# Nanobody recognition of a GlcNAc-PI de-N-acetylase

The target is GlcNAc-PI de-N-acetylase from the Parcubacteria group.

Target sequence: MKKVLVFSPHPDDLDFGCSGTAAKWVKEGREVVYCILSGGCRGSHNLKVSERELRKIREEEQKKAAQVVGVKKVIFLREKDGEIENNKRLRKKIAQVIRGIRPEIVVSFDPSNRKFDNFYRSHRDHRFGAEAVFDAIYPDAGSEAFFPEIAKKYPPHQIKELWFFASDQPNVYVDISQTIDKKTEALKQHQSQIKDFETTRELVRGWAKEMGKKSKVKYAEGFRKIQF

Starting nanobody, numbered sequentially: DVQLQESGGGSVQAGGSLTLSCTASGLLPGRDLMGWYRQAPGKERELIATIYTNGFKYYKDSVQGRFIITRDNTGDNTKSTVTLQMNRLKPEDTAVYYCNTADWKGRDQTWGQGTRVTVSS

This is the structural model for those sequences.
Amino acid sequence: MKKVLVFSPHPDDLDFGCSGTAAKWVKEGREVVYCILSGGCRGSHNLKVSERELRKIREEEQKKAAQVVGVKKVIFLREKDGEIENNKRLRKKIAQVIRGIRPEIVVSFDPSNRKFDNFYRSHRDHRFGAEAVFDAIYPDAGSEAFFPEIAKKYPPHQIKELWFFASDQPNVYVDISQTIDKKTEALKQHQSQIKDFETTRELVRGWAKEMGKKSKVKYAEGFRKIQF
Amino acid sequence: DVQLQESGGGSVQAGGSLTLSCTASGLLPGRDLMGWYRQAPGKERELIATIYTNGFKYYKDSVQGRFIITRDNTGDNTKSTVTLQMNRLKPEDTAVYYCNTADWKGRDQTWGQGTRVTVSS
Repeated sequence: MKKVLVFSPHPDDLDFGCSGTAAKWVKEGREVVYCILSGGCRGSHNLKVSERELRKIREEEQKKAAQVVGVKKVIFLREKDGEIENNKRLRKKIAQVIRGIRPEIVVSFDPSNRKFDNFYRSHRDHRFGAEAVFDAIYPDAGSEAFFPEIAKKYPPHQIKELWFFASDQPNVYVDISQTIDKKTEALKQHQSQIKDFETTRELVRGWAKEMGKKSKVKYAEGFRKIQF
Repeated sequence: DVQLQESGGGSVQAGGSLTLSCTASGLLPGRDLMGWYRQAPGKERELIATIYTNGFKYYKDSVQGRFIITRDNTGDNTKSTVTLQMNRLKPEDTAVYYCNTADWKGRDQTWGQGTRVTVSS
């Protein structure tokens, strides 16, 4: 049974990007694990709560969204929102997760998004988080030369495939026509971030419909895929 | 603060055309989404067309092929104008049309005052 590990810079990002595909993989009998880099506690959404309280709310929302999809394990690395950097400390955490889960497939934000054509793809945490994940996959997680101090408990692991969601250069389209409703229901769980769910639902279905045109299906999610 | 100025509403015979315009000024970073909703008497407001700063567009099925949304961002990036060309209008297109701006995910919405479109048979 192939394991899949999905990295997300903040709660909800992966649900916008790939939860239809995650639900499809769960339905096909794959084990899917989520890893969230930051709690998203510095958002502009004006909840009158502390950073710690907002982080707890958003973590619970992500767990509920994961349950809708059929994902049983969600890992939170708790990096500071707006302060994700590609540094050795973060790469060690990510490499440890990869070595511990031993996935064949990793899904992440695309580190090569450089068009700066919208603020979602251009967010610092998305760019630097994607770079940290990539470097933690290759070379870090696959080589005992990197982070040898954890190698006894967490031996090196090389993944087989890396899939990028929210890529500005997709080359693979996954038919999510049978899981699009699970995707929108998972998004609905992020109530602290989504006040007008019907608007979000229509937008997300519209994006998936446009992606579906490229692969002659009703709804798709687009990815840029790399083999290792 | 974001301010929206709408124009172009009015009355037209079925089969005719109208063009709505909305100029957003005072745009903040992250307001990638602009679009049009409509609300017919006694019905819920519905999303009909959107366009992002990068040109990505969405159309509701009921207007696909008849309506054309375009967006022009001014060179100083503080203003955007969104145009909705409505062709082959039908009586069921009669509604108040609202301009809207939001972030990429449709959050933090700001609304125009609304512009009435009446299509007579």

All structures and outcomes here are computed predictions, untested by experiment.

## 1. G30N+Y58H+R107F

G30N+Y58H+R107F leaves predicted binding about the same. In CDR2, H58 keeps tyrosine's contact with target G206 but loses its hydrogen bond to E202. In CDR3, F107 trades a hydrogen bond to target Q193 for added packing against I194. Position 30 in CDR1 still only grazes target F119. The starting design remains the current lead.

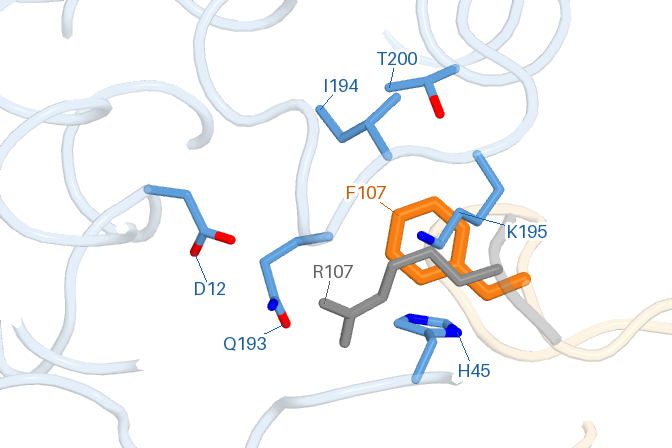
R107F near target Q193 and I194, with the old side chain gray, the new one orange and target residues blue. In every panel, a dashed line is a polar contact in that particular model; the discussion ignores those that don't recur across predictions.

## 2. D32S+Q109E

Next to the current lead, the D32S+Q109E candidate is predicted to bind worse. In CDR1, serine gives up aspartate's packing against target N118 and its hydrogen bond to the F119 backbone. In CDR3, glutamate replaces a hydrogen bond to target D196 with a pairing of negative charges. Either could explain the decline.

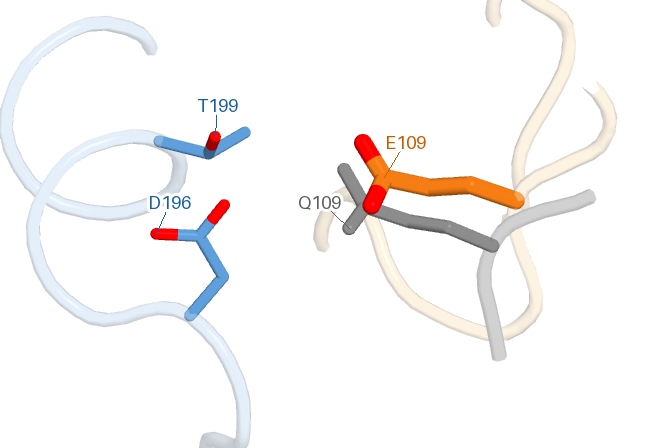
Q109E beside target D196 and T199.

## 3. F56Y+Y58F

The F56Y+Y58F change seems to do little to modelled binding. Both CDR2 positions stay aromatic. Y56 still lies against target W207, though no longer E210, while F58 packs against target E202 instead of hydrogen bonding to it. The hydroxyl at 58 appears dispensable.

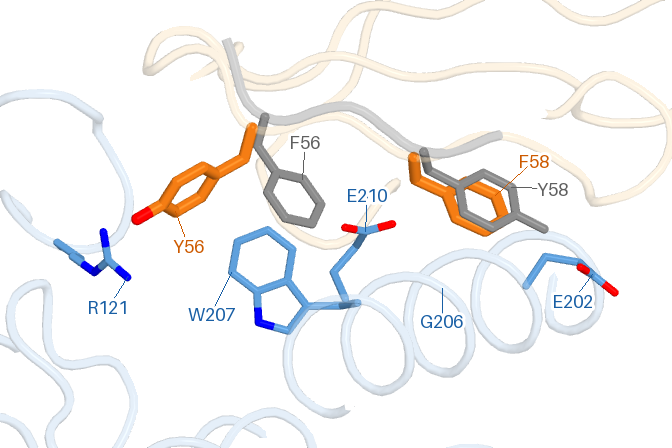
F56Y+Y58F with target E202, G206, W207 and E210.

## 4. P29L+D32L+D108Q

The binder with P29L+D32L+D108Q is expected to bind far less tightly than the current lead. L29 and L32 preserve CDR1's packing against target F119 and N118, but leucine's side chain cannot reproduce aspartate's hydrogen bond. Position 108 remains peripheral. Binder Y37, Y52 and Y58 also lose hydrogen bonds, suggesting a disturbance beyond the mutated sites.

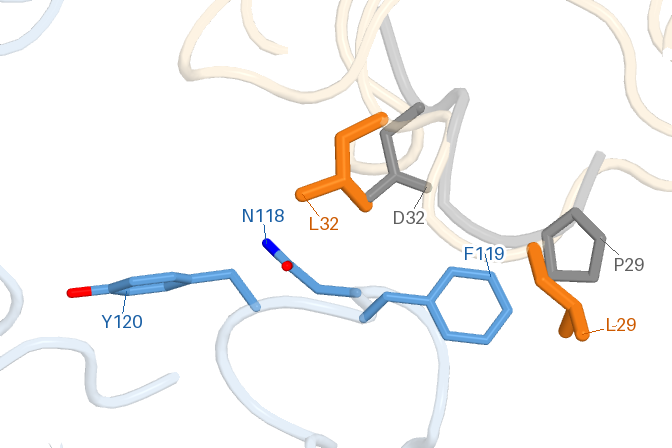
D32L+P29L beside target N118, F119 and Y120.

## 5. L33I+Y52H+Y58T

L33I+Y52H+Y58T makes no clear difference to predicted binding. I33 adds target W207 to its contact with L203, and H52 preserves tyrosine's hydrogen bond and packing with W207. T58 loses the bond to target E202 but touches G206, W207 and E210. Gains and losses may cancel, and the current lead stands.

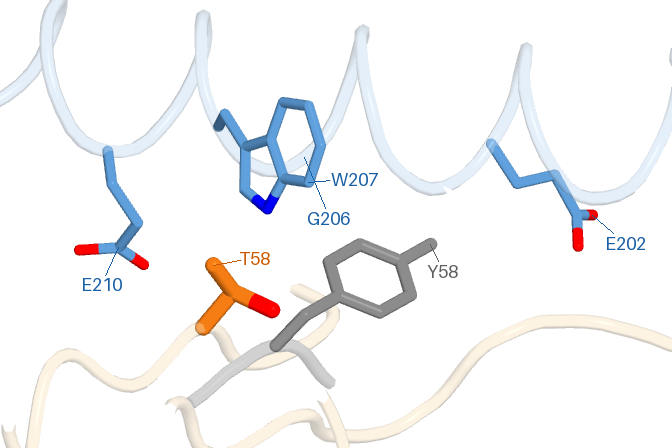
Y58T with target E202, G206, W207 and E210.

## 6. D32N+K105P+G106L

Compared with the current lead, D32N+K105P+G106L binds better in the model. In CDR3, proline surrenders lysine's salt bridges to target D12 and D13 and its backbone hydrogen bond to T200, but keeps contact with F16. Leucine packs against target T199 and L203, which glycine hardly reached. N32 only brushes target N118.

The new nonpolar packing plausibly outweighs the lost polar bonds, although the binder also shifts position and no mutation can be credited alone. This candidate becomes the current lead.

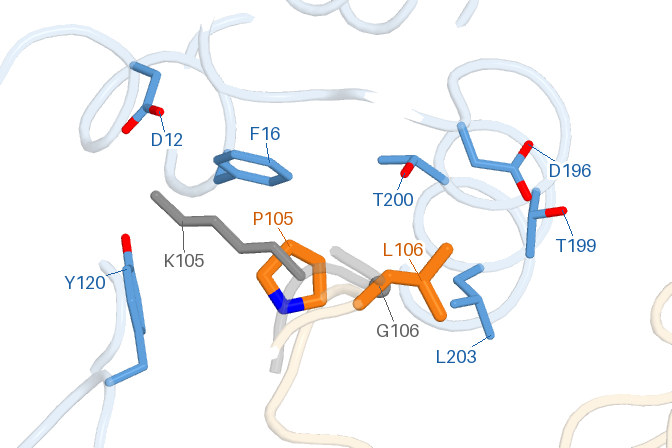
K105P+G106L among target D12, F16, T199, T200 and L203.

## 7. L33K+F56P

The L33K+F56P change seems to hurt predicted binding badly. The model cannot place this binder reliably, so its contacts are unknown. Proline removes a ring that covered target W207, E210 and M211 and may distort CDR2, while lysine introduces a charge near the nonpolar target L203.

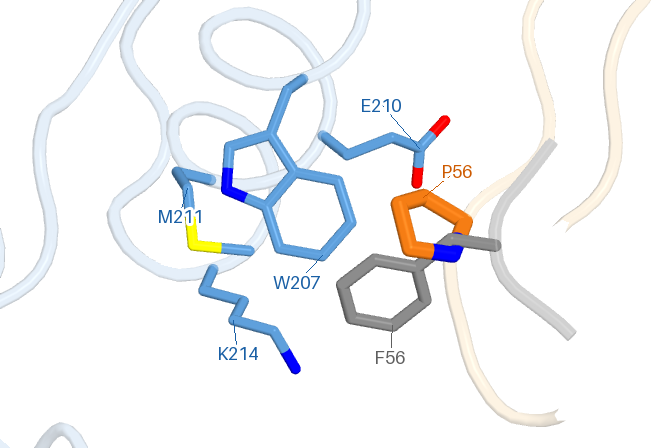
F56P laid onto the earlier design's pose, near target W207, E210 and M211.

## 8. T50Y+Y52W+L106Q

The binder with T50Y+Y52W+L106Q should, by prediction, bind more weakly than the current lead. Both enlarged CDR2 residues meet target L203, with position 52 leaving W207. The polar Q106 abandons target T199 and L203 for Y120. Crowding around L203, loss of the leucine's packing, or both may be responsible.

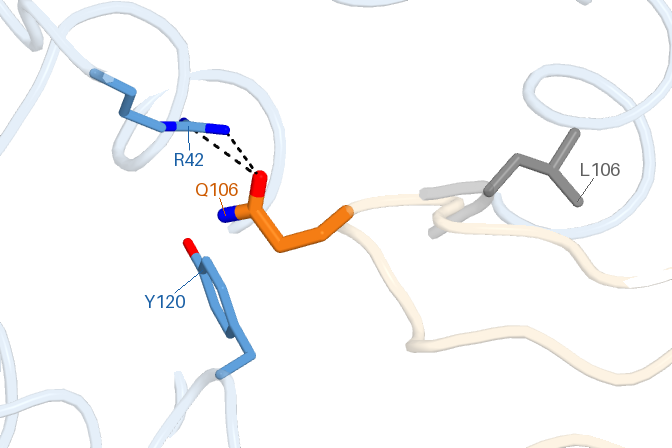
L106Q near target R42 and Y120, with the old binder laid onto the new pose.

## 9. L28I+P29A+Y52F

L28I+P29A+Y52F improves predicted binding. Contact with target F119 passes from position 28 to the small A29, and binder N32 settles against target N118. F52 leaves target W207 and only skims L203. CDR1 may sit more comfortably, but the contacts do not clearly explain the gain. All three mutations carry forward in the new current lead.

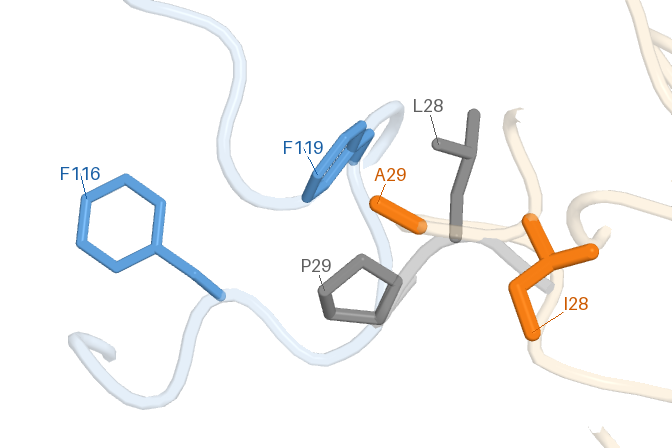
P29A+L28I beside target F116 and F119.

## 10. T53H+F56S

Against the current lead, the T53H+F56S candidate is computed to bind worse. H53 loses threonine's marginal contact with target D117. Serine retains only target E210 from the G206, W207 and E210 patch that phenylalanine covered. Uncovering this helix surface is the likelier cost.

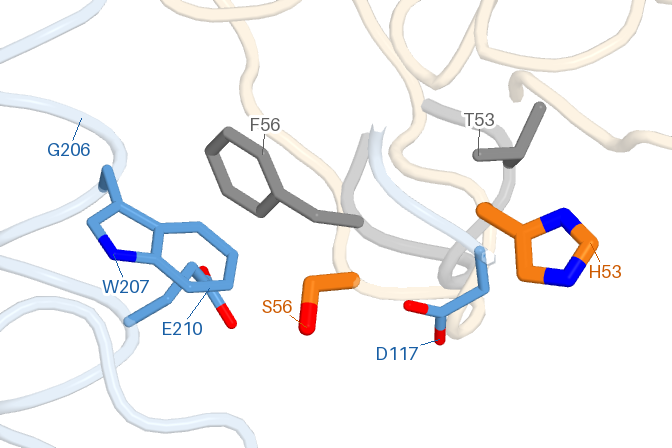
F56S+T53H with target D117, G206, W207 and E210.

## 11. T53I+Y58M+R107K

The T53I+Y58M+R107K change seems to weaken modelled binding. Binder R107 had formed a salt bridge with target D12 and hydrogen bonds to Y120 and the Q193 backbone. Lysine keeps the charge but holds none of these, perhaps because it lacks arginine's broad array of hydrogen-bond donors. M58 also lets go of target E202, while I53 stays marginal.

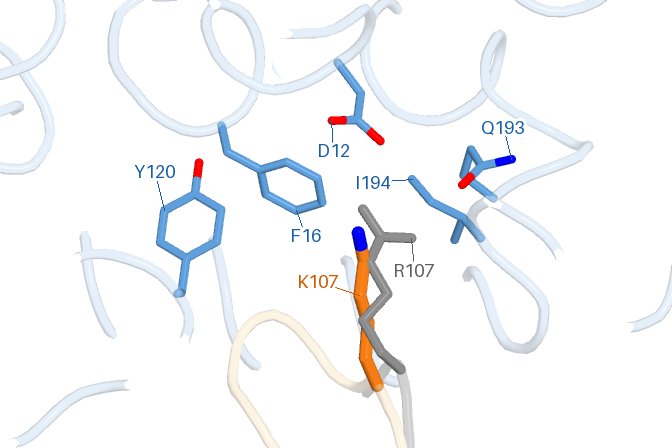
R107K near target D12, Y120 and Q193.

## 12. L33F+F56M+Y58H

The binder with L33F+F56M+Y58H is expected to bind much more weakly than the current lead. F33 gains packing against target L203, but M56 loses target G206, and H58 exchanges E202 and L203 for G206. CDR1 also slips from target N118 and F119. Since Y58H appeared in a neutral candidate earlier, suspicion leans toward the other mutations or the combination.

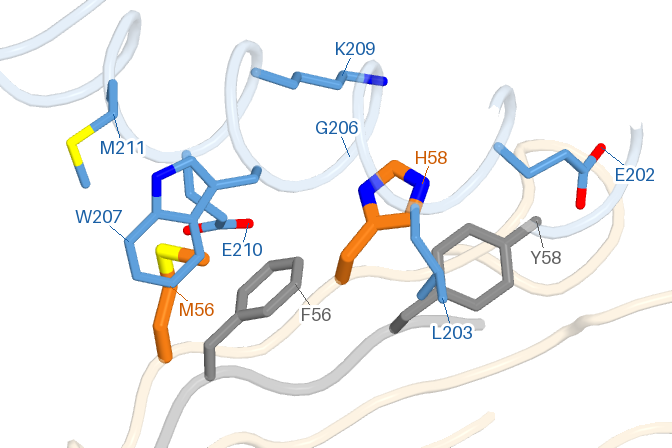
F56M+Y58H along target E202, L203, G206, W207 and E210.

## 13. Y58F+D103Y

Y58F+D103Y strengthens predicted binding. F58 sheds the hydrogen bond to target E202 but keeps its packing against E202 and L203. In CDR3, an aspartate that made little contact becomes a tyrosine resting on target F119, and neighboring binder W104 regains target Y120. Aromatic packing is an attractive explanation, though D103Y is never tried alone. This candidate becomes the current lead.

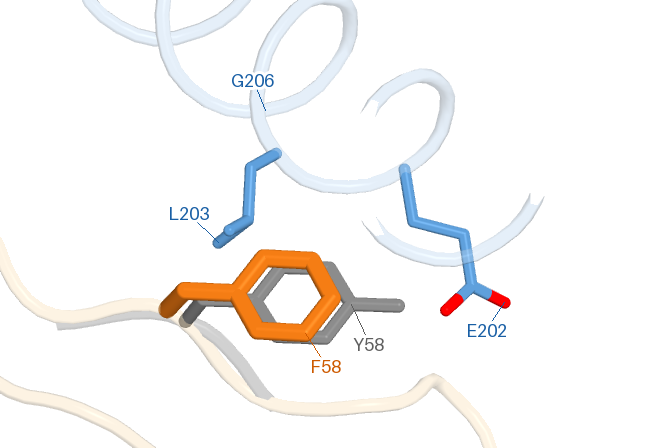
Y58F beside target E202, L203 and G206.

## 14. N32A+L33S+N54Y

Next to the current lead, N32A+L33S+N54Y is predicted to bind worse. The shortened CDR1 side chains no longer hold target N118 or approach L203. Y54 adds a ring against target W207, but this apparently fails to compensate.

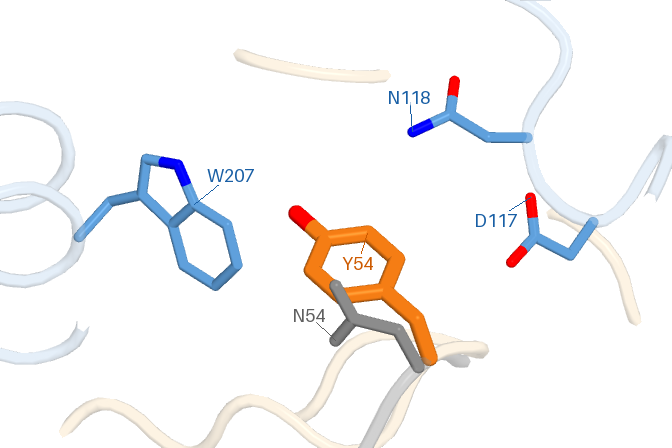
N54Y near target D117, N118 and W207.

## 15. T53M+F56R

The T53M+F56R change seems to damage computed binding severely. M53, like threonine, scarcely reaches target D117. R56 still meets target W207 but loses G206 and E210, and brings its positive charge close to target K214. Poorer coverage and repulsion probably combine.

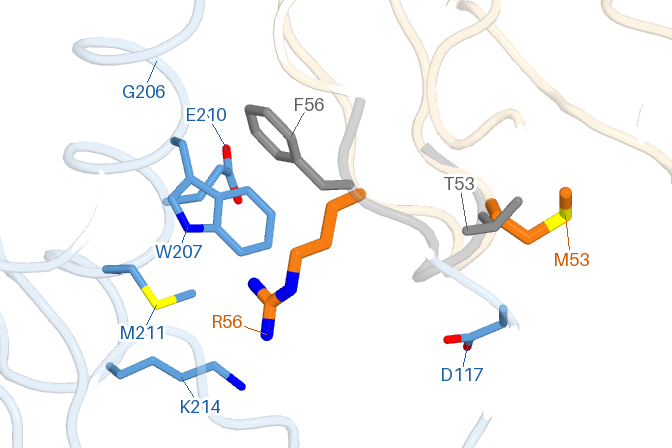
T53M+F56R near target D117, W207, E210 and K214.

## 16. F56D+L106Q

The binder with F56D+L106Q is expected to bind far less tightly than the current lead, and the model finds no dependable placement for it. Two nonpolar contacts are at stake: binder F56 on target G206, W207 and E210, and binder L106 on target T199 and L203. Aspartate may additionally be repelled by E210.

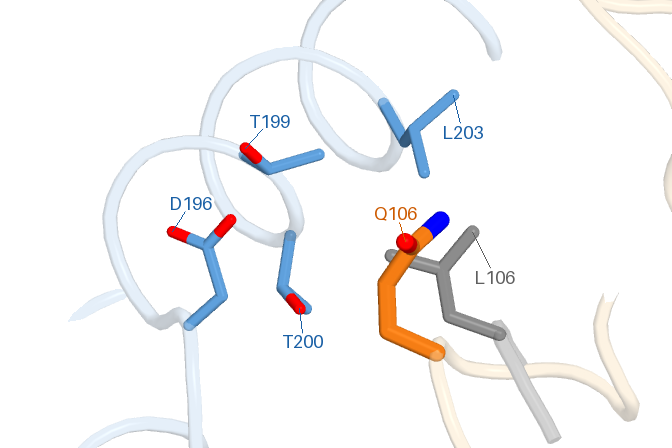
L106Q with target D196, T199, T200 and L203.

## The final design

Candidate 13 is the best overall, with a confidently modelled interface and predicted binding far better than the starting design's. It carries L28I+P29A+D32N+Y52F+Y58F+D103Y+K105P+G106L.

Final sequence: DVQLQESGGGSVQAGGSLTLSCTASGLIAGRNLMGWYRQAPGKERELIATIFTNGFKFYKDSVQGRFIITRDNTGDNTKSTVTLQMNRLKPEDTAVYYCNTAYWPLRDQTWGQGTRVTVSS

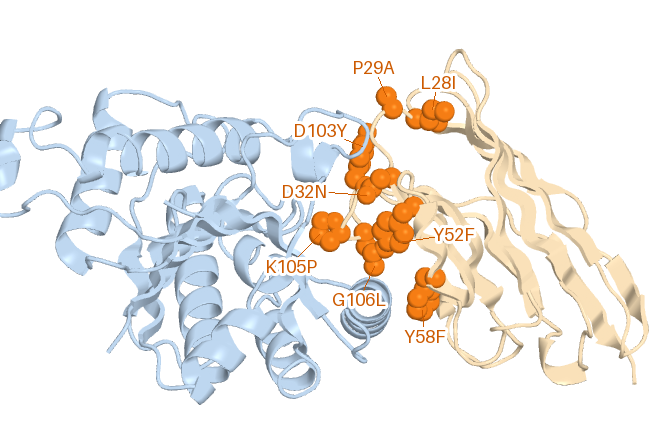
The final complex, with the target pale blue, the binder pale orange and side chains that differ from the start as orange spheres.

## What this target wants

The predictions favor nonpolar coverage of the target helix running from T199 to E210. Binder Y37, L47, F52, F58 and L106 gather around target T199 and L203, while framework K60 forms a salt bridge with E202. Binder F56 covers target G206, W207 and E210. An aromatic ring seems to suit position 56: the tyrosine candidate holds level, whereas those with proline, serine, methionine, arginine or aspartate all decline, though always alongside other mutations. Position 58 is more permissive and does not appear to need its hydroxyl.

They also favor a hydrophobic CDR3 against the target's aromatic residues. Binder Y103 meets target F119, W104 and P105 meet F16 and Y120, and W104 also reaches L203 and V204. CDR1 supports this patch through a backbone hydrogen bond from G30 to target F119 and the packing of N32 against target N118.

The models argue against glutamine at binder position 106, lysine in place of R107, serine, alanine or leucine at 32, and like charges beside target D196 or K214. These cautions all come from combined mutations. Across the series, well-placed packing appears to matter more than preserving every hydrogen bond or salt bridge.